The site posed a problem of mixed chemistry. Exposed aromatic and aliphatic side chains lay among acidic ones, so a binder had to cover a greasy surface while leaving the nearby carboxylates either in water or with polar partners. The target was a DUF309 domain-containing protein from the Nitrospinae/Tectomicrobia group, and the starting design was a three-helix minibinder of 72 residues. All structures and binding outcomes here were computed, not measured.

Target sequence: MPAYPIPWSEDSEAGLFLFNQREYWCAHEAWEQVWKASSDPPVRKFYQGLIQLAAGYVKLQQRHYKGALANLRKGLERFRELDDAVGDVEVPILYKQIVNQSRGVRVSLLDQGEERVLARPWDLWPQIERRAPGEPA

Starting binder sequence: SPSEEAREALRKLEKLLREALSAPPGGFTEEQRRRIEEAGREVIEATSSPRLKRGVESAVSRVIQRAESRNQ

Computed backbone of the complex, before any changes:
């Protein structure tokens, strides 16, 4: 199934890289530029979701857990209205990753405390996966 | 093309950063450090995005520091 097209830009690609390196402030800033530049409603909704996810992870790193979870929920609400991949991103896969992360944060806060949330191995923090070039949906 | 060049440089850097973070304790080498620093500079030189420049500088510094601390 073909992905919904987006125009490539350095800030679109940069945001994905930065998010995956836990550089959430810079990812947020990059995606804001892409969002501001687009007038296509599905593209704007996609980047709104990504911006809200990045804001959520900034708050998670700051131990502002209620604010983090609220931002992640808002980002998920944006993604729920998108059925398929947008650009290189499989939105339903990302949706599930963030749902699982949010649940994990809530459970860890109740059972294990803040240090265990932040000390999780790198590969348990979300990584936005990109479609392989030319791979069918 | 400049956009394809920046994209390729980013993928190269991303791979190197992932390898550094996946190295076992004591497994991060000076050669890996050099390659990461070089790849980071290539991205910075190829991009016009100030957000990407700042983020690459931060990511490179943080990943090297983490990988070197795990060597101890």
């Amino acid at each position: 199934m073909p992905a919904y097209p987006i125009p490539w830009s350095e800030d679109s690609e940069a945001g994905l890289f930065l998010f995956n390196q836990r550089e959430y402030w810079c990812a947020h800033e990059a995606w804001e530029q892409v969002w501001k530049a687009s007038s296509d409603p599905p593209v704007r909704k996609f980047y709104q979701g990504l911006i809200q996810l990045a804001a959520g992870y900034v708050k998670l790193q700051q131990r502002h857990y209620k604010g983090a979870l609220a931002n992640l929920r808002k980002g998920l609400e944006r993604f729920r209205e998108l059925d398929d991949a947008v650009g290189d991103v499989e939105v339903p896969i990302l949706y599930k990753q963030i749902v699982n992360q949010s649940r994990g944060v809530r459970v860890s806060l109740l059972d294990q405390g803040e240090e265990r949330v932040l000390a999780r191995p790198w590969d348990l923090w979300p990584q936005i996966e990109r479609r392989a070039p030319g791979e069918p949906a | 093309s400049p956009s394809e060049e920046a994209r390729e440089a980013l993928r190269k850097l991303e791979k190197l950063l992932r390898e550094a973070l996946s190295a076992p304790p004591g497994g991060f080498t000076e050669e890996q450090r050099r390659r990461i620093e070089e790849a980071g500079r290539e991205v910075i030189e190829a991009t016009s995005s100030p957000r990407l420049k700042r983020g690459v500088e931060s990511a490179v510094s943080r990943v090297i520091q983490r990988a070197e601390s795990r060597n101890q």

In the starting model, binder helix 1 ran across target Trp8, Glu13, Phe17, Gln21 and Trp122. A loop formed by binder Thr47, Ser48 and Ser49 hydrogen-bonded to target Glu10 and Asp11. Helix 3 covered target Ala14 and Leu18 and paired its arginines with target Asp11, Glu23 and Glu29. Each mutant was made from the working design, meaning the best one so far.

## Mutant 1: Arg18, Ser49 and Ala59

Against the working design, Arg18→Trp, Ser49→Thr and Ala59→Arg together lost heavily on predicted binding. No reliable pose emerged, so the new contacts could not be read. Binder Arg18 had made no stable contact, Ser49 had bonded to target Glu10 and Asp11, and Ala59 had sat against target Gln21 and Glu23. Crowding at position 49 or 59 was plausible but unproven.

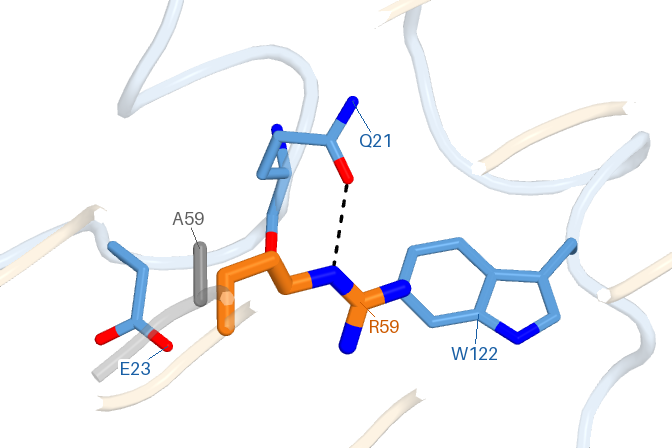
Binder Ala59→Arg near target Gln21, Glu23 and Trp122, with the old side chain gray, the new one orange and the target residues blue. Here and below, any dashes link polar atoms that lie close in one sampled model; some don't hold up in repeat predictions, and the text doesn't count them.

## Mutant 2: Arg7

For the binder in complex with the target, Arg7→Leu was predicted to be roughly affinity-neutral, and it was not kept. This helix 1 position still lay against target Trp8 and Glu13 but gave up its salt bridge to target Asp88. That charge pair apparently added little net benefit, as is common near solvent.

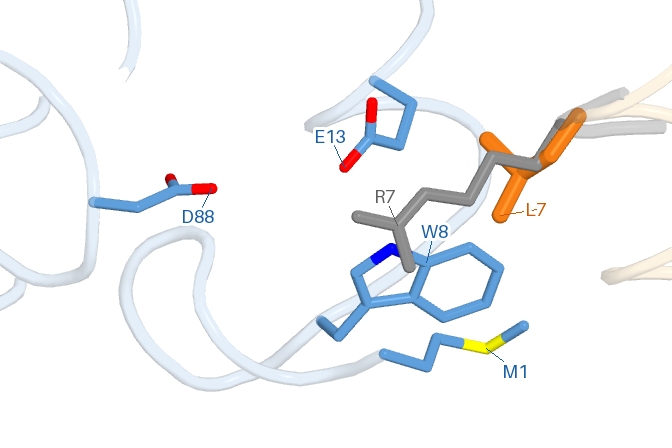
Binder Arg7→Leu with target Trp8, Glu13 and Asp88.

## Mutant 3: Ala59

With Ala59→Gly introduced, the predicted affinity fell. The alanine had rested on target Gln21 and Glu23, with a backbone hydrogen bond to the latter, whereas glycine only grazed Gln21. Farther away, binder Ser48 lost its bonds to target Glu10. Removing the methyl group probably cost packing and may have loosened helix 3.

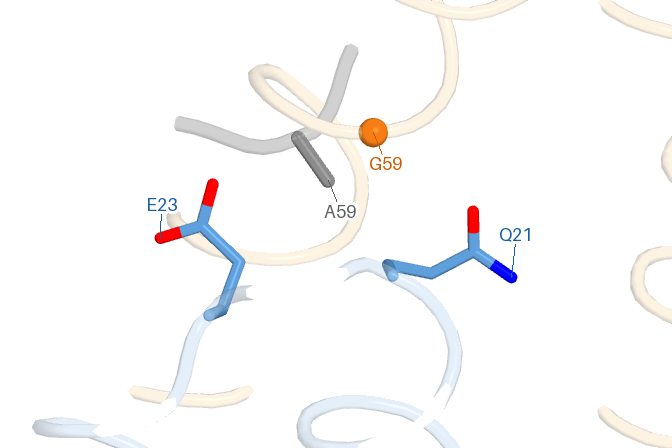
Binder Ala59→Gly beside target Gln21 and Glu23.

## Mutant 4: Leu10, Leu17 and Ser48

Against the working design, Leu10→Phe, Leu17→Tyr and Ser48→Asn were predicted to lose on binding by a wide margin. The new rings on helix 1 kept the leucines' partners, including target Phe17, and binder Phe10 also reached target Ala14. In the loop, however, Asn48 let go of target Glu10, and Ser49 lost its bond to target Asp11. The disturbed loop was a reasonable suspect, although the rings could not be cleared.

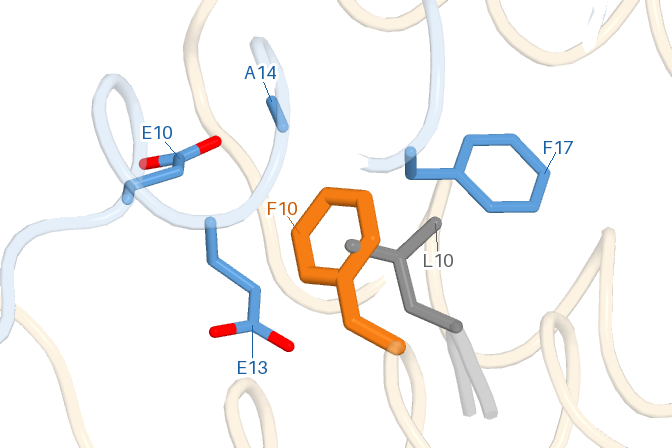
Binder Leu10→Phe among target Glu10, Glu13, Ala14 and Phe17.

## Mutant 5: Ala59

In the modelled complex, Ala59→Val was an affinity-enhancing change. Valine stayed against target Gln21 and Glu23 and extended to target Phe17, although the backbone hydrogen bond to Glu23 disappeared. Taken with the glycine result, this suggested that a little more nonpolar bulk filled useful space beside the aromatic ring. Val59 entered the working design.

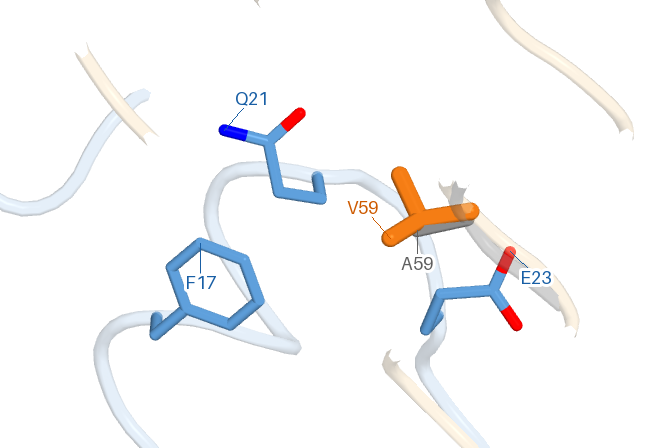
Binder Ala59→Val with target Phe17, Gln21 and Glu23.

## Mutant 6: Arg51

With Arg51→Leu introduced, the computed affinity fell sharply. Early in helix 3, the arginine had formed a salt bridge with target Asp11 and lain along target Glu29, Ala30 and Gln33. Leucine retained only Glu29 and Ala30, and the bridge from binder Arg54 to target Glu29 also broke. In this setting, the leucine seemed to offer too little packing to replace the lost charge pairs.

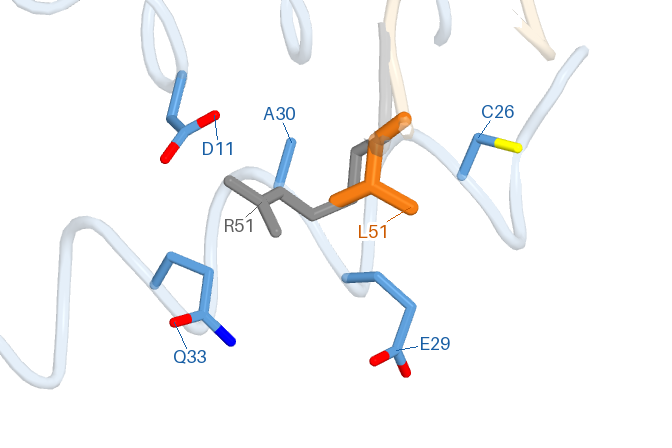
Binder Arg51→Leu near target Asp11, Glu29, Ala30 and Gln33.

## Mutant 7: Ala6

Against the working design, Ala6→Leu won on predicted binding. Alanine at this helix 1 position had no lasting contact, while leucine reached target Glu10. A glutamate has methylene groups as well as a charge, and covering them may have supplied the gain, even though binder Glu14 and Val59 slipped off target Phe17. Leu6 was carried forward with Val59.

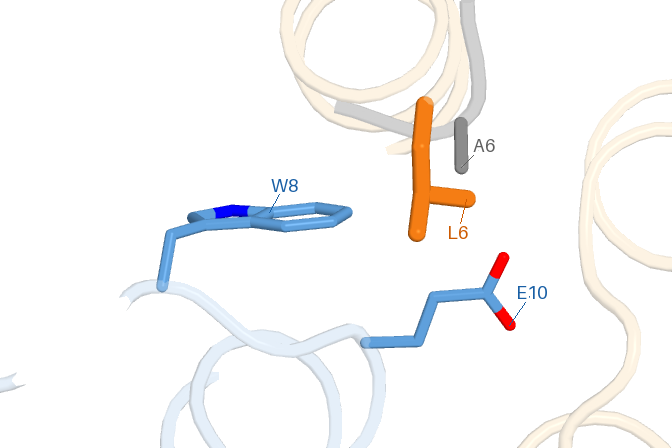
Binder Ala6→Leu beside target Trp8 and Glu10.

## Mutant 8: Ala23

For the bound complex, Ala23→Leu was computed to be about affinity-neutral. Neither side chain engaged the target from this loop position, so the added hydrophobic surface presumably had nothing to cover. The working design kept Ala23.

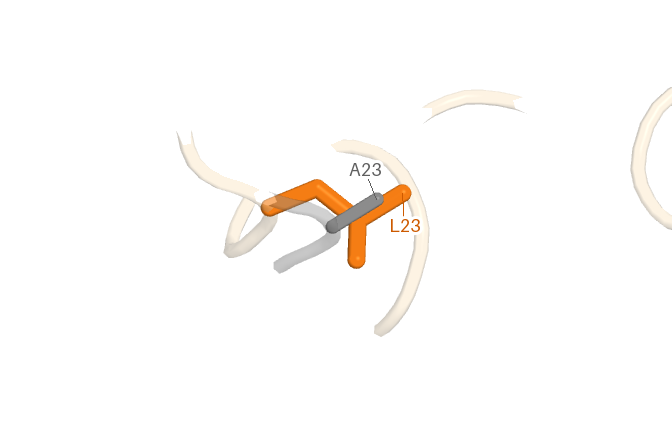
Binder Ala23→Leu, with no target residue near enough to be drawn.

## Mutant 9: Leu17, Thr47 and Arg62

With Leu17→Ile, Thr47→Trp and Arg62→Tyr introduced, the predicted affinity dropped steeply. Binder Ile17 met target Phe17 and Gln21, and Trp47 lay over target Glu10 and Asp11 while still bonding to Glu10. Its neighbour Ser48, however, lost its bonds to that glutamate. Binder Tyr62 merely brushed target Trp122, where arginine had bonded to the backbone of target Gln21 and paired with target Glu23. The added packing apparently did not repay these polar losses.

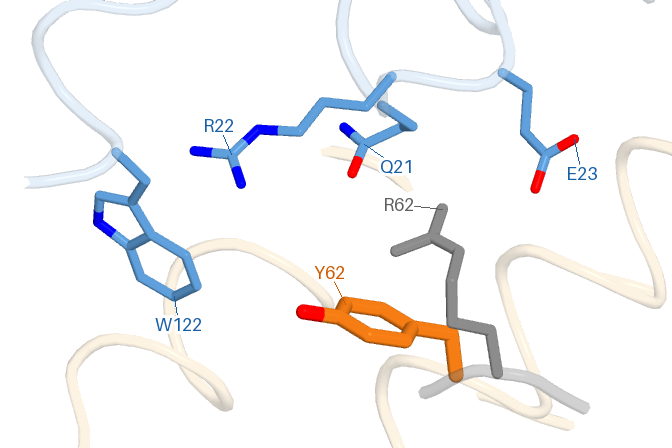
Binder Arg62→Tyr with target Gln21, Arg22, Glu23 and Trp122.

## Mutant 10: Ser48, Ser49 and Arg54

Against the working design, Ser48→Ala, Ser49→Thr and Arg54→Asn lost badly on modelled binding. Lacking a hydroxyl, binder Ala48 held target Glu10 only through its backbone. Thr49 bonded to the same glutamate, but without the serine's backbone bond or its link to target Asp11. Binder Asn54 could not replace the salt bridge to target Glu29. Each substitution weakened contact with a carboxylate, and their costs could not be separated.

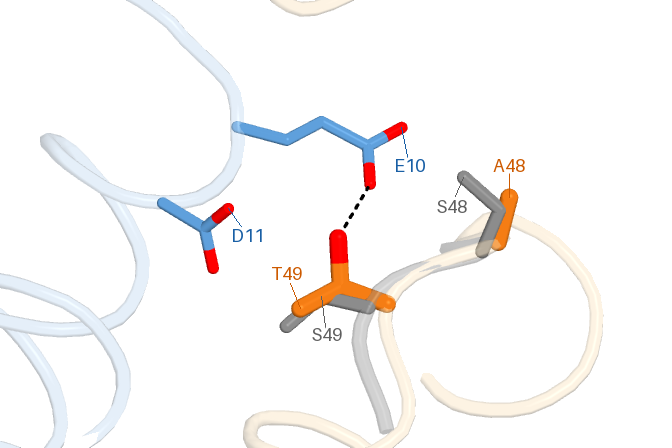
Binder Ser49→Thr and Ser48→Ala beside target Glu10 and Asp11.

## Mutant 11: Arg51, Gly55 and Arg62

For the binder in complex with the target, the combination of Arg51→Leu, Gly55→Ala and Arg62→Asn was predicted to enhance affinity. The pose shifted, and binder Leu51 now settled against target Asp11, Ala14 and Ala30. Ala55 rested on target Leu18, which glycine had only skimmed, while Asn62 gave up the arginine's bonds to target Gln21 and Glu23. Near the binder's N terminus, Pro2 gained contact with target Trp8, Ser9 and Glu10.

Arg51→Leu alone had been strongly unfavorable in mutant 6, so its effect evidently depended on its surroundings. The shift may have let nonpolar packing stand in for salt bridges, but no single substitution could be credited. All three joined the working design.

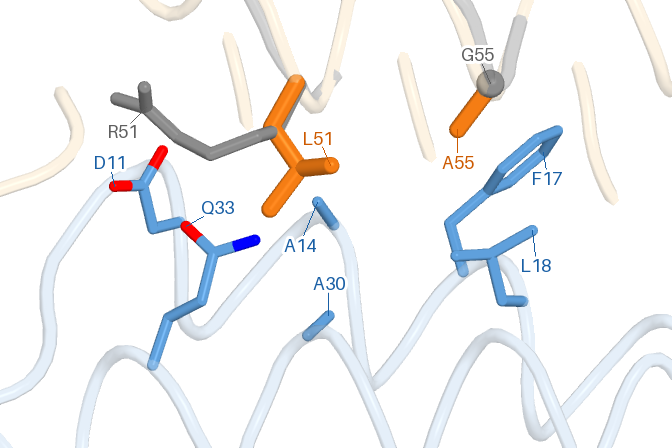
Binder Arg51→Leu and Gly55→Ala near target Asp11, Ala14, Leu18 and Ala30, with the old binder laid onto the new pose.

## Mutant 12: Leu21, Ser49 and Leu52

With Leu21→Lys, Ser49→Asp and Leu52→Ala introduced, the expected affinity fell a long way. The binder took a different pose, in which position 21 left target Trp122 for target Trp25 and a salt bridge with target Glu29. Binder Asp49 abandoned target Glu10 and Asp11, and Ala52 met target Phe17 instead of Glu13 and Ala14. Charge repulsion at the loop and the loss of the leucines could each have undermined the earlier arrangement.

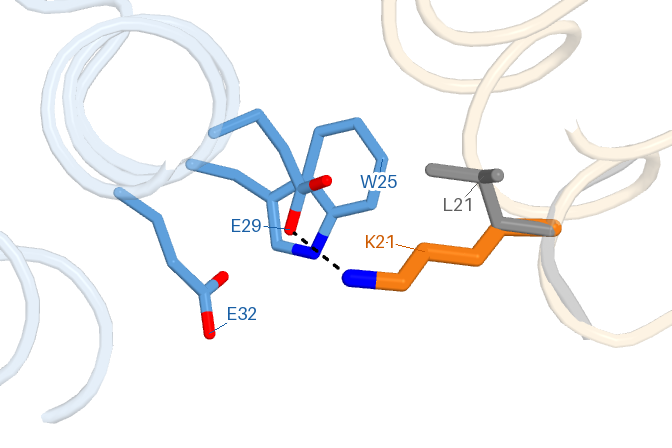
Binder Leu21→Lys near target Trp25, Glu29 and Glu32, with the old binder laid onto the new pose.

## Mutant 13: Leu13, Leu17 and Ser49

Against the working design, Leu13→Glu, Leu17→Phe and Ser49→Asp lost heavily on predicted binding. The mutant could not be placed with confidence, leaving only the old contacts as a guide. Binder Leu13 and Leu17 had covered target Phe17, and Ser49 had bonded to target Glu10 and Asp11. One new carboxylate would thus have faced an aromatic ring and the other an acidic patch, both probably poor matches.

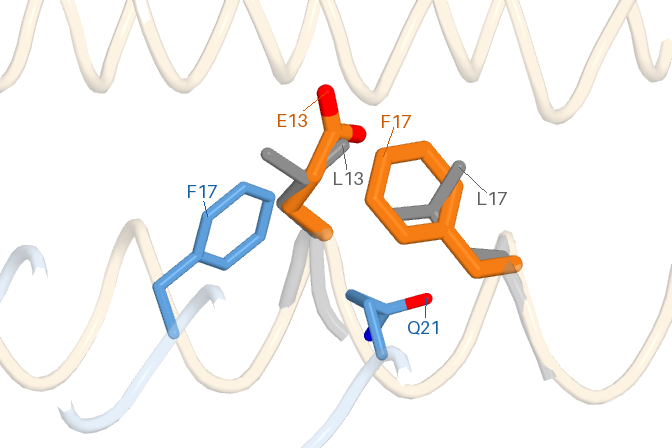
Binder Leu17→Phe and Leu13→Glu near target Phe17 and Gln21, with the mutant laid onto the earlier design's pose.

## Mutant 14: Ser1, Leu6 and Ala55

In the modelled complex, Ser1→Thr, Leu6→Gly and Ala55→Val made a strongly affinity-reducing change. The pose shifted, binder Thr1 lost a faint contact with target Trp8, and Gly6 scarcely reached target Glu10. Despite its greater size, Val55 made only glancing contact with target Leu18 and Cys26. Valine may have been too bulky for the alanine's seat, though removing the previously beneficial Leu6 could also have explained the loss.

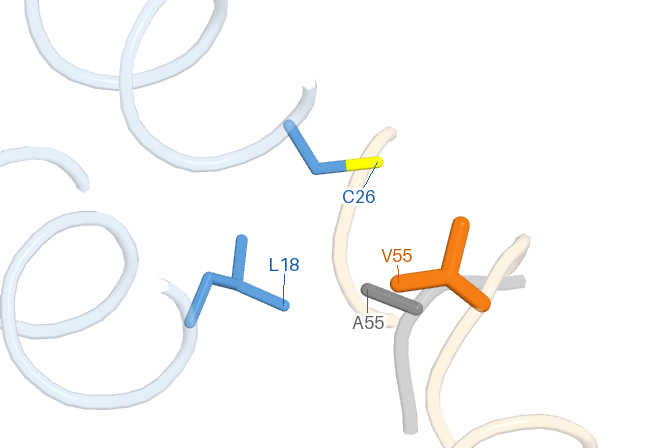
Binder Ala55→Val near target Leu18 and Cys26, with the old binder laid onto the new pose.

## Mutant 15: Ala46

With Ala46→Gly introduced, the predicted affinity held about steady. This helix 2 position was only at the fringe of target Glu10 with either residue. Binder Arg18 lost a hydrogen bond to target Gln127 at no evident cost. The substitution was not adopted.

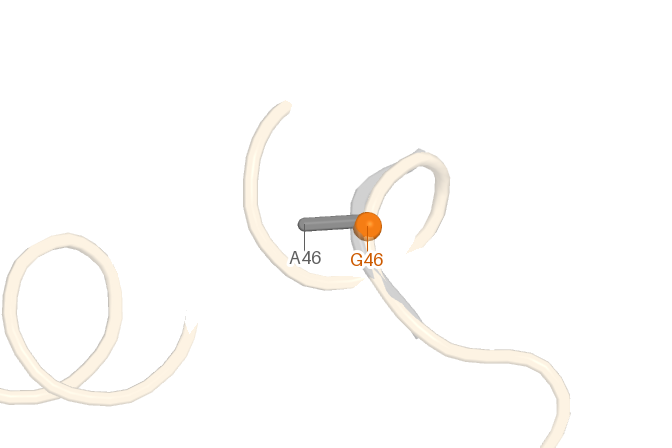
Binder Ala46→Gly, with no target residue close enough to appear.

## Mutant 16: Pro2, Arg11 and Ser48

Against the working design, Pro2→Asn, Arg11→Lys and Ser48→Arg were computed to lose greatly on binding. Binder Pro2 had nestled among target Trp8, Ser9, Glu10 and Glu13, and Arg11 had lain on target Arg130 while bonding to the backbone of target Arg131. In the shifted pose neither replacement held the target, although lysine preserved the charge. Binder Arg48 kept the backbone bond to target Glu10, but binder Glu14 lost its salt bridge to target Arg130. The damage appeared to be spread along the N terminus and helix 1.

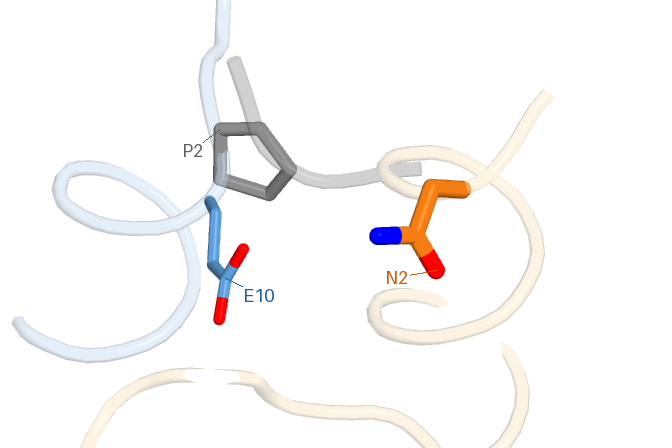
Binder Pro2→Asn near target Glu10, with the old binder laid onto the new pose.

## Mutant 17: Leu52

For the binder in complex with the target, Leu52→Ile was predicted to reduce affinity severely. Leucine had spanned target Glu13 and Ala14, whereas its isomer touched only Ala14. Binder Pro2 also came away from target Trp8, Ser9 and Glu10. Moving the branch point next to the backbone of helix 3 probably spoiled a close fit, with effects well beyond that position.

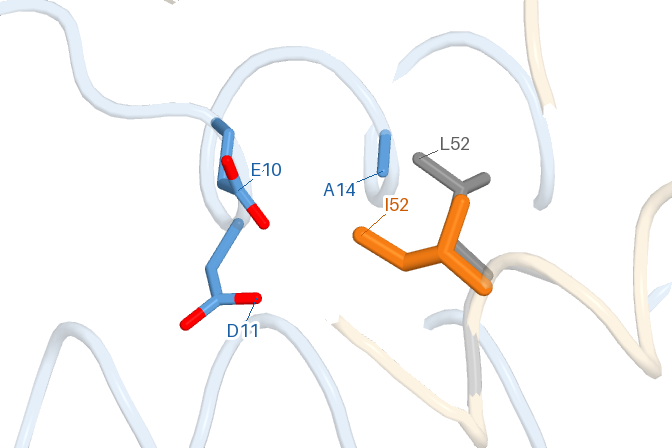
Binder Leu52→Ile near target Glu10, Asp11 and Ala14, with the old binder laid onto the new pose.

## The resulting design

The best design overall was mutant 11, which carried Ala6→Leu, Arg51→Leu, Gly55→Ala, Ala59→Val and Arg62→Asn. It was predicted to bind far better than the start, and its interface was modelled with confidence.

Final binder sequence: SPSEELREALRKLEKLLREALSAPPGGFTEEQRRRIEEAGREVIEATSSPLLKRAVESVVSNVIQRAESRNQ

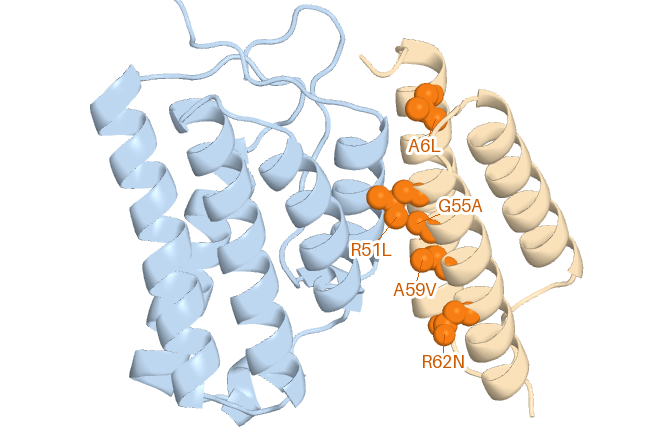
The whole final complex, with the target pale blue, the binder pale orange and the side chains that differ from the start as orange spheres.

## What the target wanted

The predictions favored aliphatic cover for target Phe17, supplied by binder Leu10, Leu13, Leu17, Val56 and Val59, with Leu21 on target Trp122. Single substitutions gave the clearest preferences on the binder: valine over alanine over glycine at 59, leucine over alanine at 6, and leucine well over isoleucine at 52. Binder Leu51 near target Ala14 and Ala30, and a small Ala55 on target Leu18, were favored as a set with Asn62. Without those companions, arginine did much better at 51.

At target Glu10 and Asp11, the predictions favored the small hydrogen-bonding residues of the binder loop, Thr47, Ser48 and Ser49. Toward the edges, the preferred design placed Pro2 against target Trp8, and Arg7, Arg11 and Glu14 around target Arg130. Support for these loop and edge positions was less direct, resting on modelled contacts and combined substitutions.

The models argued against acidic or bulky residues in that loop, a carboxylate at binder position 13 facing target Phe17, and glycine where a side chain had been packing. Hydrophobic bulk that did not reach the target brought no predicted gain.